The binder, a nanobody, covers a surface of the Bacillales flagellar protein FlbD made up of an exposed strand edge, the largely hydrophobic face of a helix and the loops nearby.

Target sequence: MIRLTRLNRSEIVLNAVYIERIEAMPDTVVTLTTGRKVHVLEPVQTVIDSVSAYYRDINILPKLHDAPMEE

Starting nanobody: DVQLVESGGGSVQAGGSLRLSCAASGRTSGINYMAWFRQAPGKEREFVVAISRRDGRPSYADSVKGRFTISVDNAKDTVYLQMNSLKPEDTAVYYCAAIEISRRRETLTFYWGLGTQVTVSS

Modelled complex:
Amino acid sequence: MIRLTRLNRSEIVLNAVYIERIEAMPDTVVTLTTGRKVHVLEPVQTVIDSVSAYYRDINILPKLHDAPMEE
Amino acid sequence: DVQLVESGGGSVQAGGSLRLSCAASGRTSGINYMAWFRQAPGKEREFVVAISRRDGRPSYADSVKGRFTISVDNAKDTVYLQMNSLKPEDTAVYYCAAIEISRRRETLTFYWGLGTQVTVSS
Repeated sequence: MIRLTRLNRSEIVLNAVYIERIEAMPDTVVTLTTGRKVHVLEPVQTVIDSVSAYYRDINILPKLHDAPMEE
Repeated sequence: DVQLVESGGGSVQAGGSLRLSCAASGRTSGINYMAWFRQAPGKEREFVVAISRRDGRPSYADSVKGRFTISVDNAKDTVYLQMNSLKPEDTAVYYCAAIEISRRRETLTFYWGLGTQVTVSS
């Protein structure tokens, strides 16, 4: 479970297995597999790091750090 | 974008085997990991296995270690899941996933397939 802060400062808890996309627009937007979008106060990299840490803690993925560097 | 097509699902008796395939197409060059998840009726989606496209190292959930084997054909952008010694508890919809992480673009994307049903009868 990932704990995040909505724009109205209320807490939201998301199950990382239902996350489809994380991006800045310009707020951090988390898109769920249902198509729902959740806007959160945390910076986009913080949310990406939280999802990566969750998967590492439950031994799903060893590392989520080897993205290609292009352009 | 990336499209994923699963195949190979079906029905089998306990102790049997099935081989799932997941073909990726589209802009696949940015994909870091390929993975399988599953969701049984009335349960949450759960991780089964992932494999790094960079080094080919797999990570298995404890519940499937020794019974399931992931492999990849990078030339075809296809991942396979060999499922042996199947149990009724393995009954689920199996979803292929491709994971793209871009530090430059500050994005994380999971591309999900539509799923393939696996049914294991006792």

Every structure and binding verdict here comes from computation, not from experiment. Residues are numbered sequentially along each chain, with no antibody scheme.

The starting design, which is the first lead, lays CDR3 along the strand: binder Leu108 and Phe110 form backbone hydrogen bonds with target Ile22 and Glu20. The nanobody's framework meets target Val17, Tyr18, Thr33, Tyr55 and Ile60. All swaps are in the binder.

## Candidate 1

With Arg103Ile + Glu106Leu, the modelled interface deteriorates. Arg103 only grazes target His65 and Ala67, while Glu106 rests against Val44. Once both charges give way to hydrophobic side chains, no reliable placement emerges, so the contacts cannot show why.

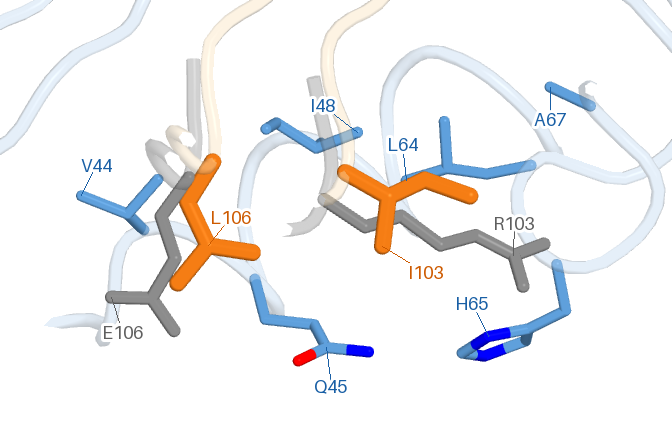
Arg103Ile + Glu106Leu near target Val44, His65 and Ala67, with old side chains gray, new ones orange and target residues blue. Dashes in these pictures mark polar contacts in a single prediction; the discussion ignores those that don't recur across predictions.

## Candidate 2

Ile101Phe leaves predicted binding about the same. The isoleucine touches target Leu64, whereas the ring reaches Ile48 and His65, apparently an even trade. The current lead stands.

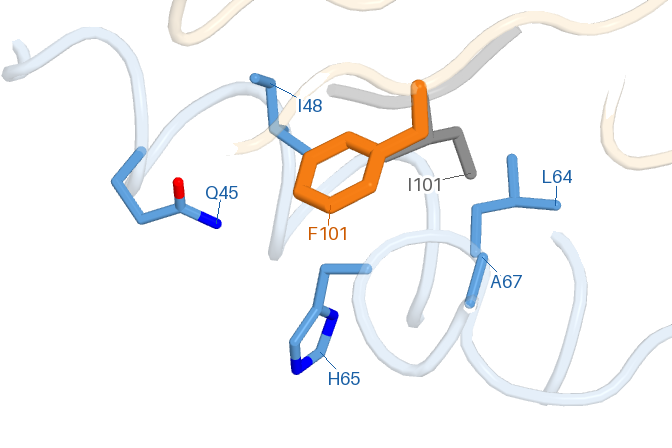
Ile101Phe with target Ile48, Leu64 and His65.

## Candidate 3

Ile101Val + Leu108Trp is predicted to bind worse. In the current lead, Ile101 meets target Leu64, and Leu108 nestles among Ile22, Ile48 and Val51. The candidate has no dependable binding geometry. Tryptophan may crowd that cluster, though the shortened residue 101 could also contribute.

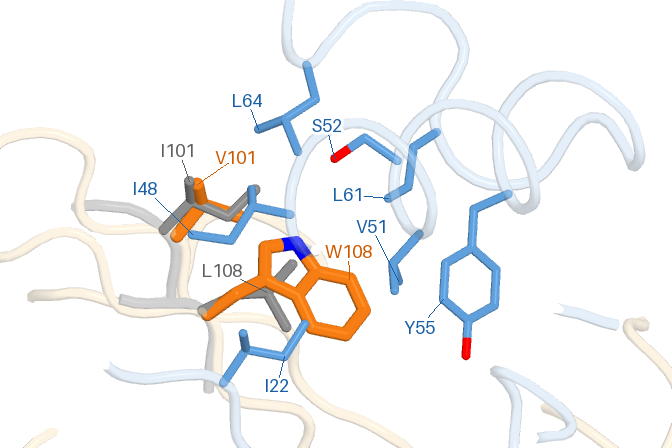
Ile101Val + Leu108Trp among target Ile22, Ile48, Val51 and Leu64.

## Candidate 4

Glu106Arg + Thr107Ile improves the modelled interface and becomes the current lead. Arg106 keeps the glutamate's contact with target Val44. Ile107 touches Glu23, as threonine does, and adds Arg21. Isoleucine suits strands and may cover the aliphatic stems of those charged residues, but the credit belongs to the pair of swaps.

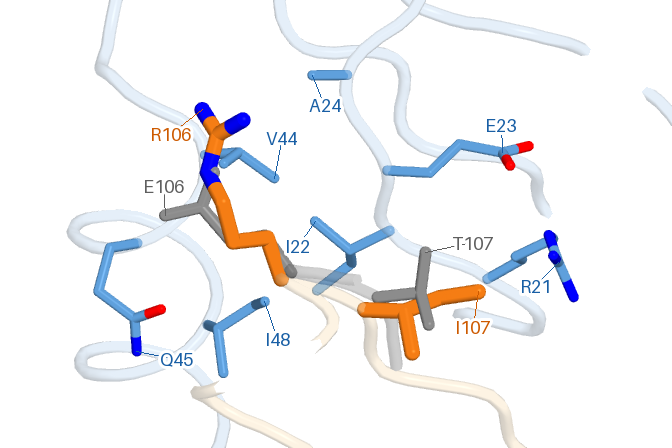
Glu106Arg + Thr107Ile beside target Arg21, Glu23 and Val44.

## Candidate 5

After Phe110Ile, predicted binding is stronger, and the swap is carried forward. Residue 110 retains its backbone bond to target Glu20 and its contact with Tyr55. It stops packing against Glu20, and binder Ile107 loses Arg21. The contacts therefore do not explain the gain; a compact, beta-branched residue may simply suit the strand pairing.

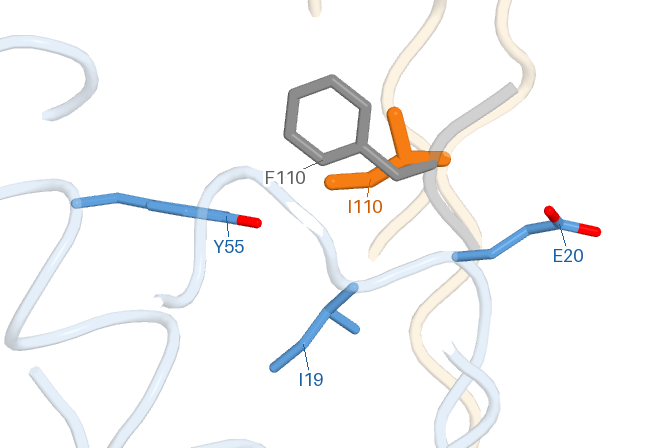
Phe110Ile with target Glu20 and Tyr55.

## Candidate 6

Ile101Phe, now on the updated lead, makes predicted binding far weaker. Ile101 only brushes target Ile48, Ser52 and Leu61; the ring presses against Ile48, Ser52, Met69 and Glu70. Further contacts form elsewhere, including a hydrogen bond from binder Gln39 to target Tyr18. These gains do not account for the drop, and the contrast with candidate 2 suggests that context matters here.

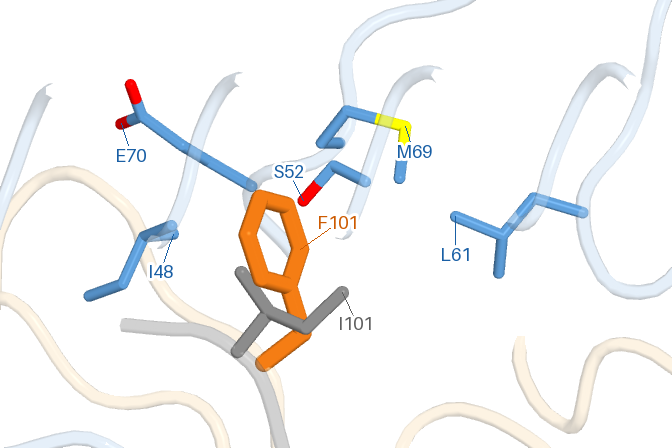
Ile101Phe with target Ile48, Ser52, Met69 and Glu70.

## Candidate 7

The modelled interface deteriorates sharply with Ile101Asn + Leu108Phe. Asn101 replaces glancing contacts with a hydrogen bond to target Ser52. Phe108 keeps the leucine's partners and adds Tyr55, but the nanobody shifts position. Either a bulky ring at 108 or a polar group beside the hydrophobic helix face could be responsible.

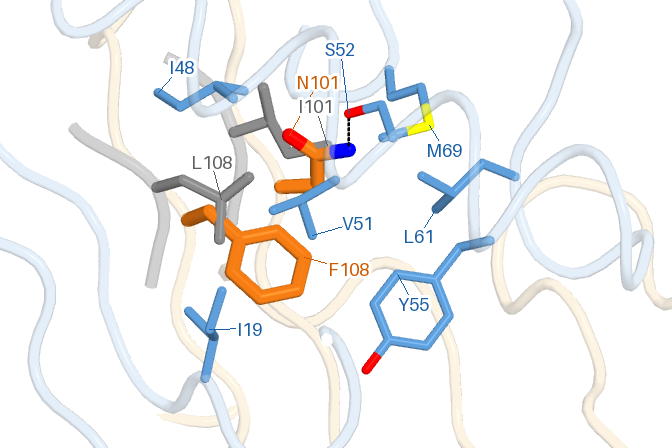
Ile101Asn + Leu108Phe near target Ile48, Val51, Ser52 and Tyr55.

## Candidate 8

Arg103Phe + Ile110Val is predicted to bind better and takes over as the current lead. Arg103 lies against target Gln45 and forms a salt bridge with Asp49; Phe103 gives up the bridge but covers Gln45 and Ile48. Val110 preserves the Glu20 backbone bond and the Tyr55 contact. Burying more of the helix may help, although the binder also repositions and neither swap is tested alone.

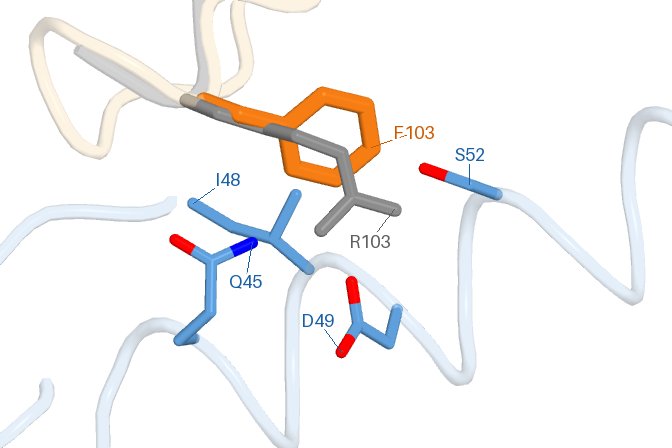
Arg103Phe with target Gln45, Ile48 and Asp49.

## Candidate 9

Predicted binding weakens with Arg53Trp + Val110Ile. Residue 53, in CDR2, has no lasting target contact in either form. Ile110 has the same partners as valine, Glu20 and Tyr55, but binder Ser59 no longer packs against target Asn59. The extra carbon at 110 might subtly alter how the nanobody sits.

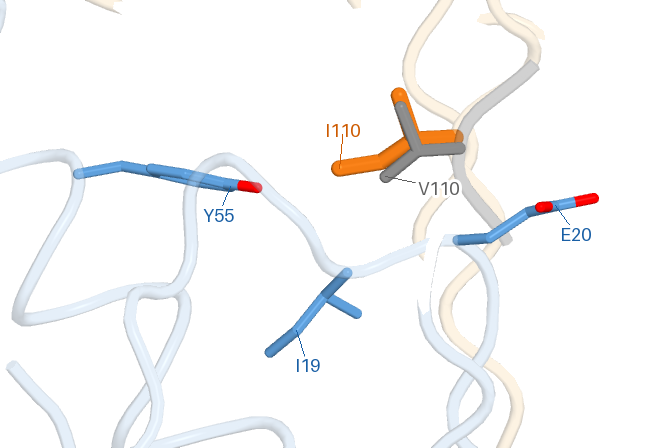
Val110Ile beside target Glu20 and Tyr55.

## Candidate 10

Leu108Trp alone is predicted to bind far worse. In the current lead, Leu108 bonds to the backbone of target Ile22 and fills the space among Ile22, Ile48, Val51 and Tyr55. With tryptophan, the complex cannot be placed with confidence. The indole is probably too large, which also fits candidate 3.

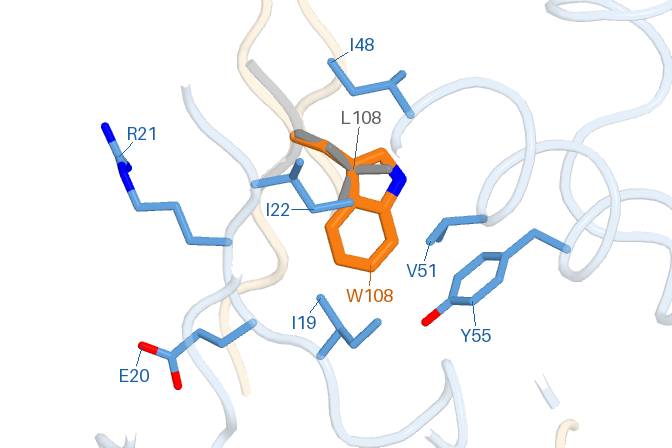
Leu108Trp among target Ile22, Ile48, Val51 and Tyr55.

## Candidate 11

For Ile101Phe + Val110Ile, the modelled interface deteriorates. Residue 101 goes from skimming target Ile48 and Ser52 to resting on Ile48 alone. Ile110 holds the Glu20 bond but exchanges Tyr55 for Ile19. Packing between binder Ser59 and target Asn59 disappears again.

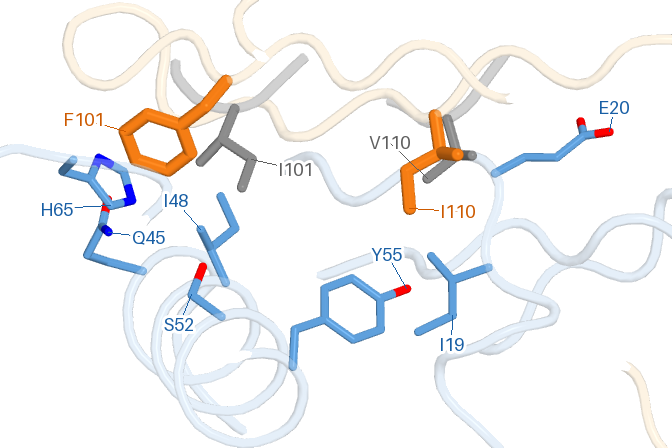
Ile101Phe + Val110Ile near target Ile19, Glu20, Ile48 and Tyr55.

## Candidate 12

Asp55Ser + Val110Ile gives weaker predicted binding. Binder residue 55 makes no consistent target contact before or after, and Ile110 keeps Glu20 and Tyr55. Binder Ser59 once more loses its packing against target Asn59. Three declines sharing Val110Ile suggest that valine fits this lead better, though each includes a second swap.

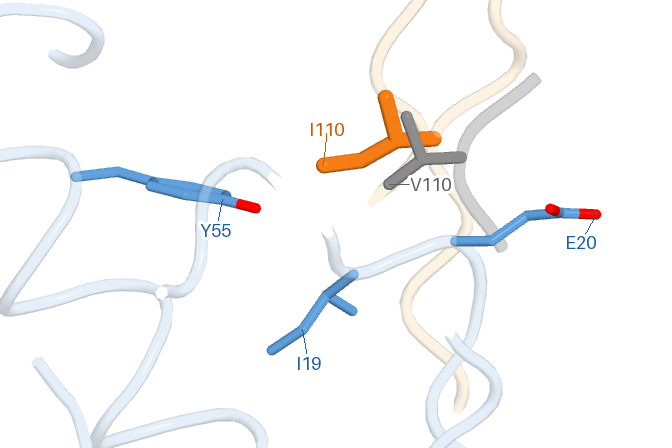
Val110Ile with target Ile19, Glu20 and Tyr55.

## Candidate 13

With Ser59Met + Arg106Phe, predicted binding is much weaker. Binder Ser59 hydrogen-bonds to the backbone of target Asn59; methionine still touches that residue but has no hydroxyl to make the bond. Phe106 adds target Gln45 to the existing Val44 contact. The lost bond is a plausible cost, as is removing the arginine's charge.

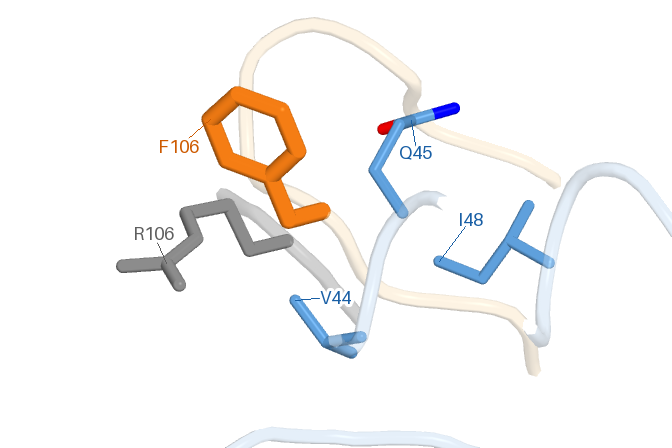
Arg106Phe beside target Val44 and Gln45.

## Candidate 14

Ile101Phe + Ser102Asp improves the modelled interface, giving a new current lead. Where Ile101 merely skirts target Ile48 and Ser52, Phe101 now sits among Ile48, Tyr55, Leu61 and Pro68. Binder Phe103 leaves Gln45. Residue 102 has no persistent target contact as serine or aspartate. Since Phe101 brings no gain in earlier candidates, Asp102 may shape the loop so that the ring reaches this hydrophobic pocket, but that is untested.

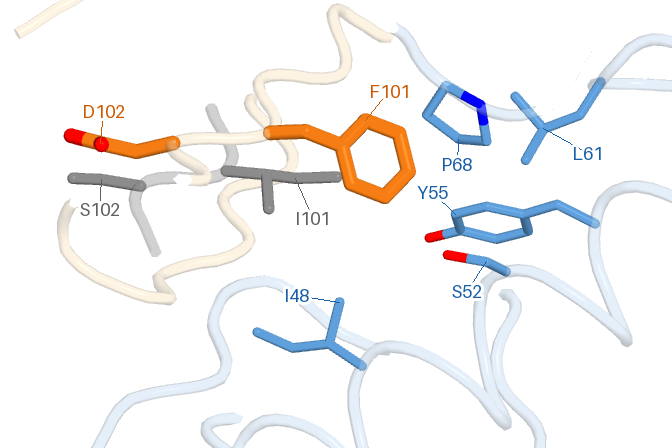
Ile101Phe + Ser102Asp with target Ile48, Tyr55, Leu61 and Pro68.

## Candidate 15

Phe101Ser + Phe103Tyr is predicted to bind far worse. In the current lead, Phe101 occupies its pocket and Phe103 lies against target Met69 and Glu70. Neither replacement holds a stable contact. Serine is probably too small and polar for the pocket, while the cost of the tyrosine hydroxyl cannot be separated out.

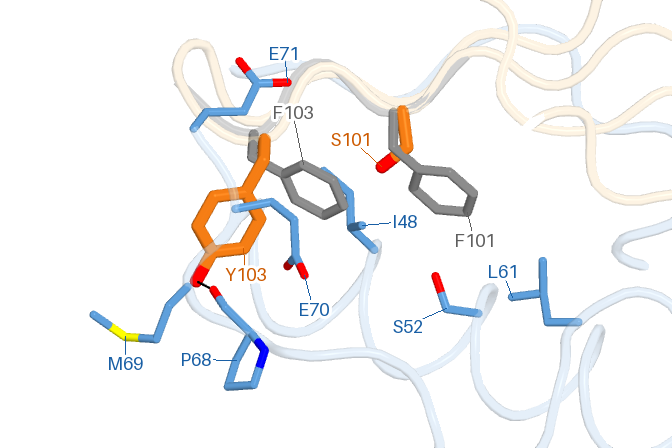
Phe101Ser + Phe103Tyr near target Ile48, Leu61, Pro68, Met69 and Glu70.

## Candidate 16

Arg106Asn + Leu108Asn makes predicted binding much weaker. The swaps remove the long side chain resting on target Val44 and the leucine lodged among Ile22, Ile48 and Val51, and no trustworthy arrangement results. An amide is likely a poor match for that nonpolar cluster, though both changes may count.

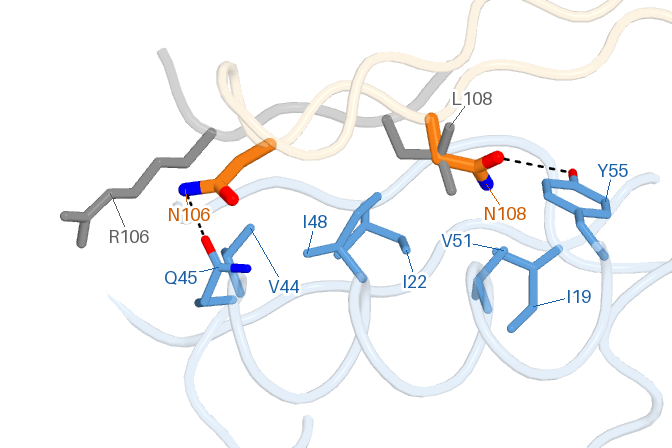
Arg106Asn + Leu108Asn near target Ile22, Val44, Ile48 and Val51.

## What the predictions favor

The best design is candidate 14, which has a confidently modelled interface and is predicted to bind far better than the start. It carries Ile101Phe + Ser102Asp + Arg103Phe + Glu106Arg + Thr107Ile + Phe110Val.

Final nanobody: DVQLVESGGGSVQAGGSLRLSCAASGRTSGINYMAWFRQAPGKEREFVVAISRRDGRPSYADSVKGRFTISVDNAKDTVYLQMNSLKPEDTAVYYCAAIEFDFRRRILTVYWGLGTQVTVSS

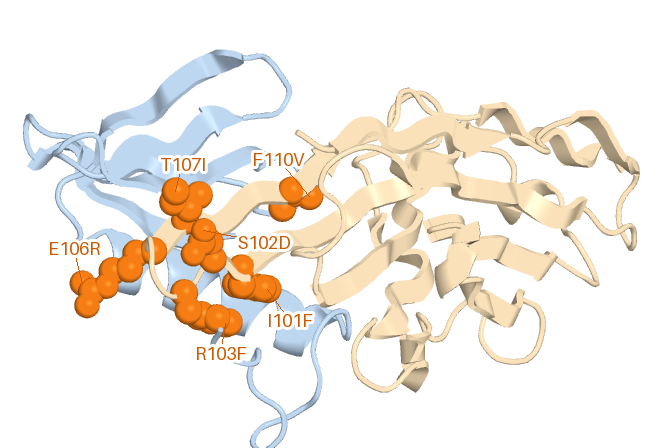
The final complex, with the target pale blue, the binder pale orange and side chains that differ from the start as orange spheres.

The predictions favor a CDR3 that pairs with the target's strand at Glu20 and Ile22 while covering the neighboring helix. Binder position 108 wants leucine against target Ile22, Ile48 and Val51, and 110 wants a small, beta-branched residue, apparently valine. Between them, Thr109 hydrogen-bonds to target Arg21. Arg106 and Ile107 are favored as a pair, reaching target Val44, Arg21 and Glu23. Phenylalanine at 101 pays off only in the loop that also carries Asp102 and Phe103, where it meets target Ile48, Tyr55, Leu61 and Pro68.

Outside CDR3, the final model relies on binder Ser59 bonding to the backbone of target Asn59. Framework residues Gln39, Glu44 and Arg45 hydrogen-bond to target Tyr18, and Phe37 and Phe47 cover Ile60, though none of these framework positions is varied.

The clearest things to avoid are tryptophan at 108 and a return to phenylalanine at 110. Paired swaps also caution against phenylalanine or asparagine at 108, small polar residues at 101, and replacing Ser59 or Arg106. Extra contacts alone do not assure stronger predicted binding on this surface.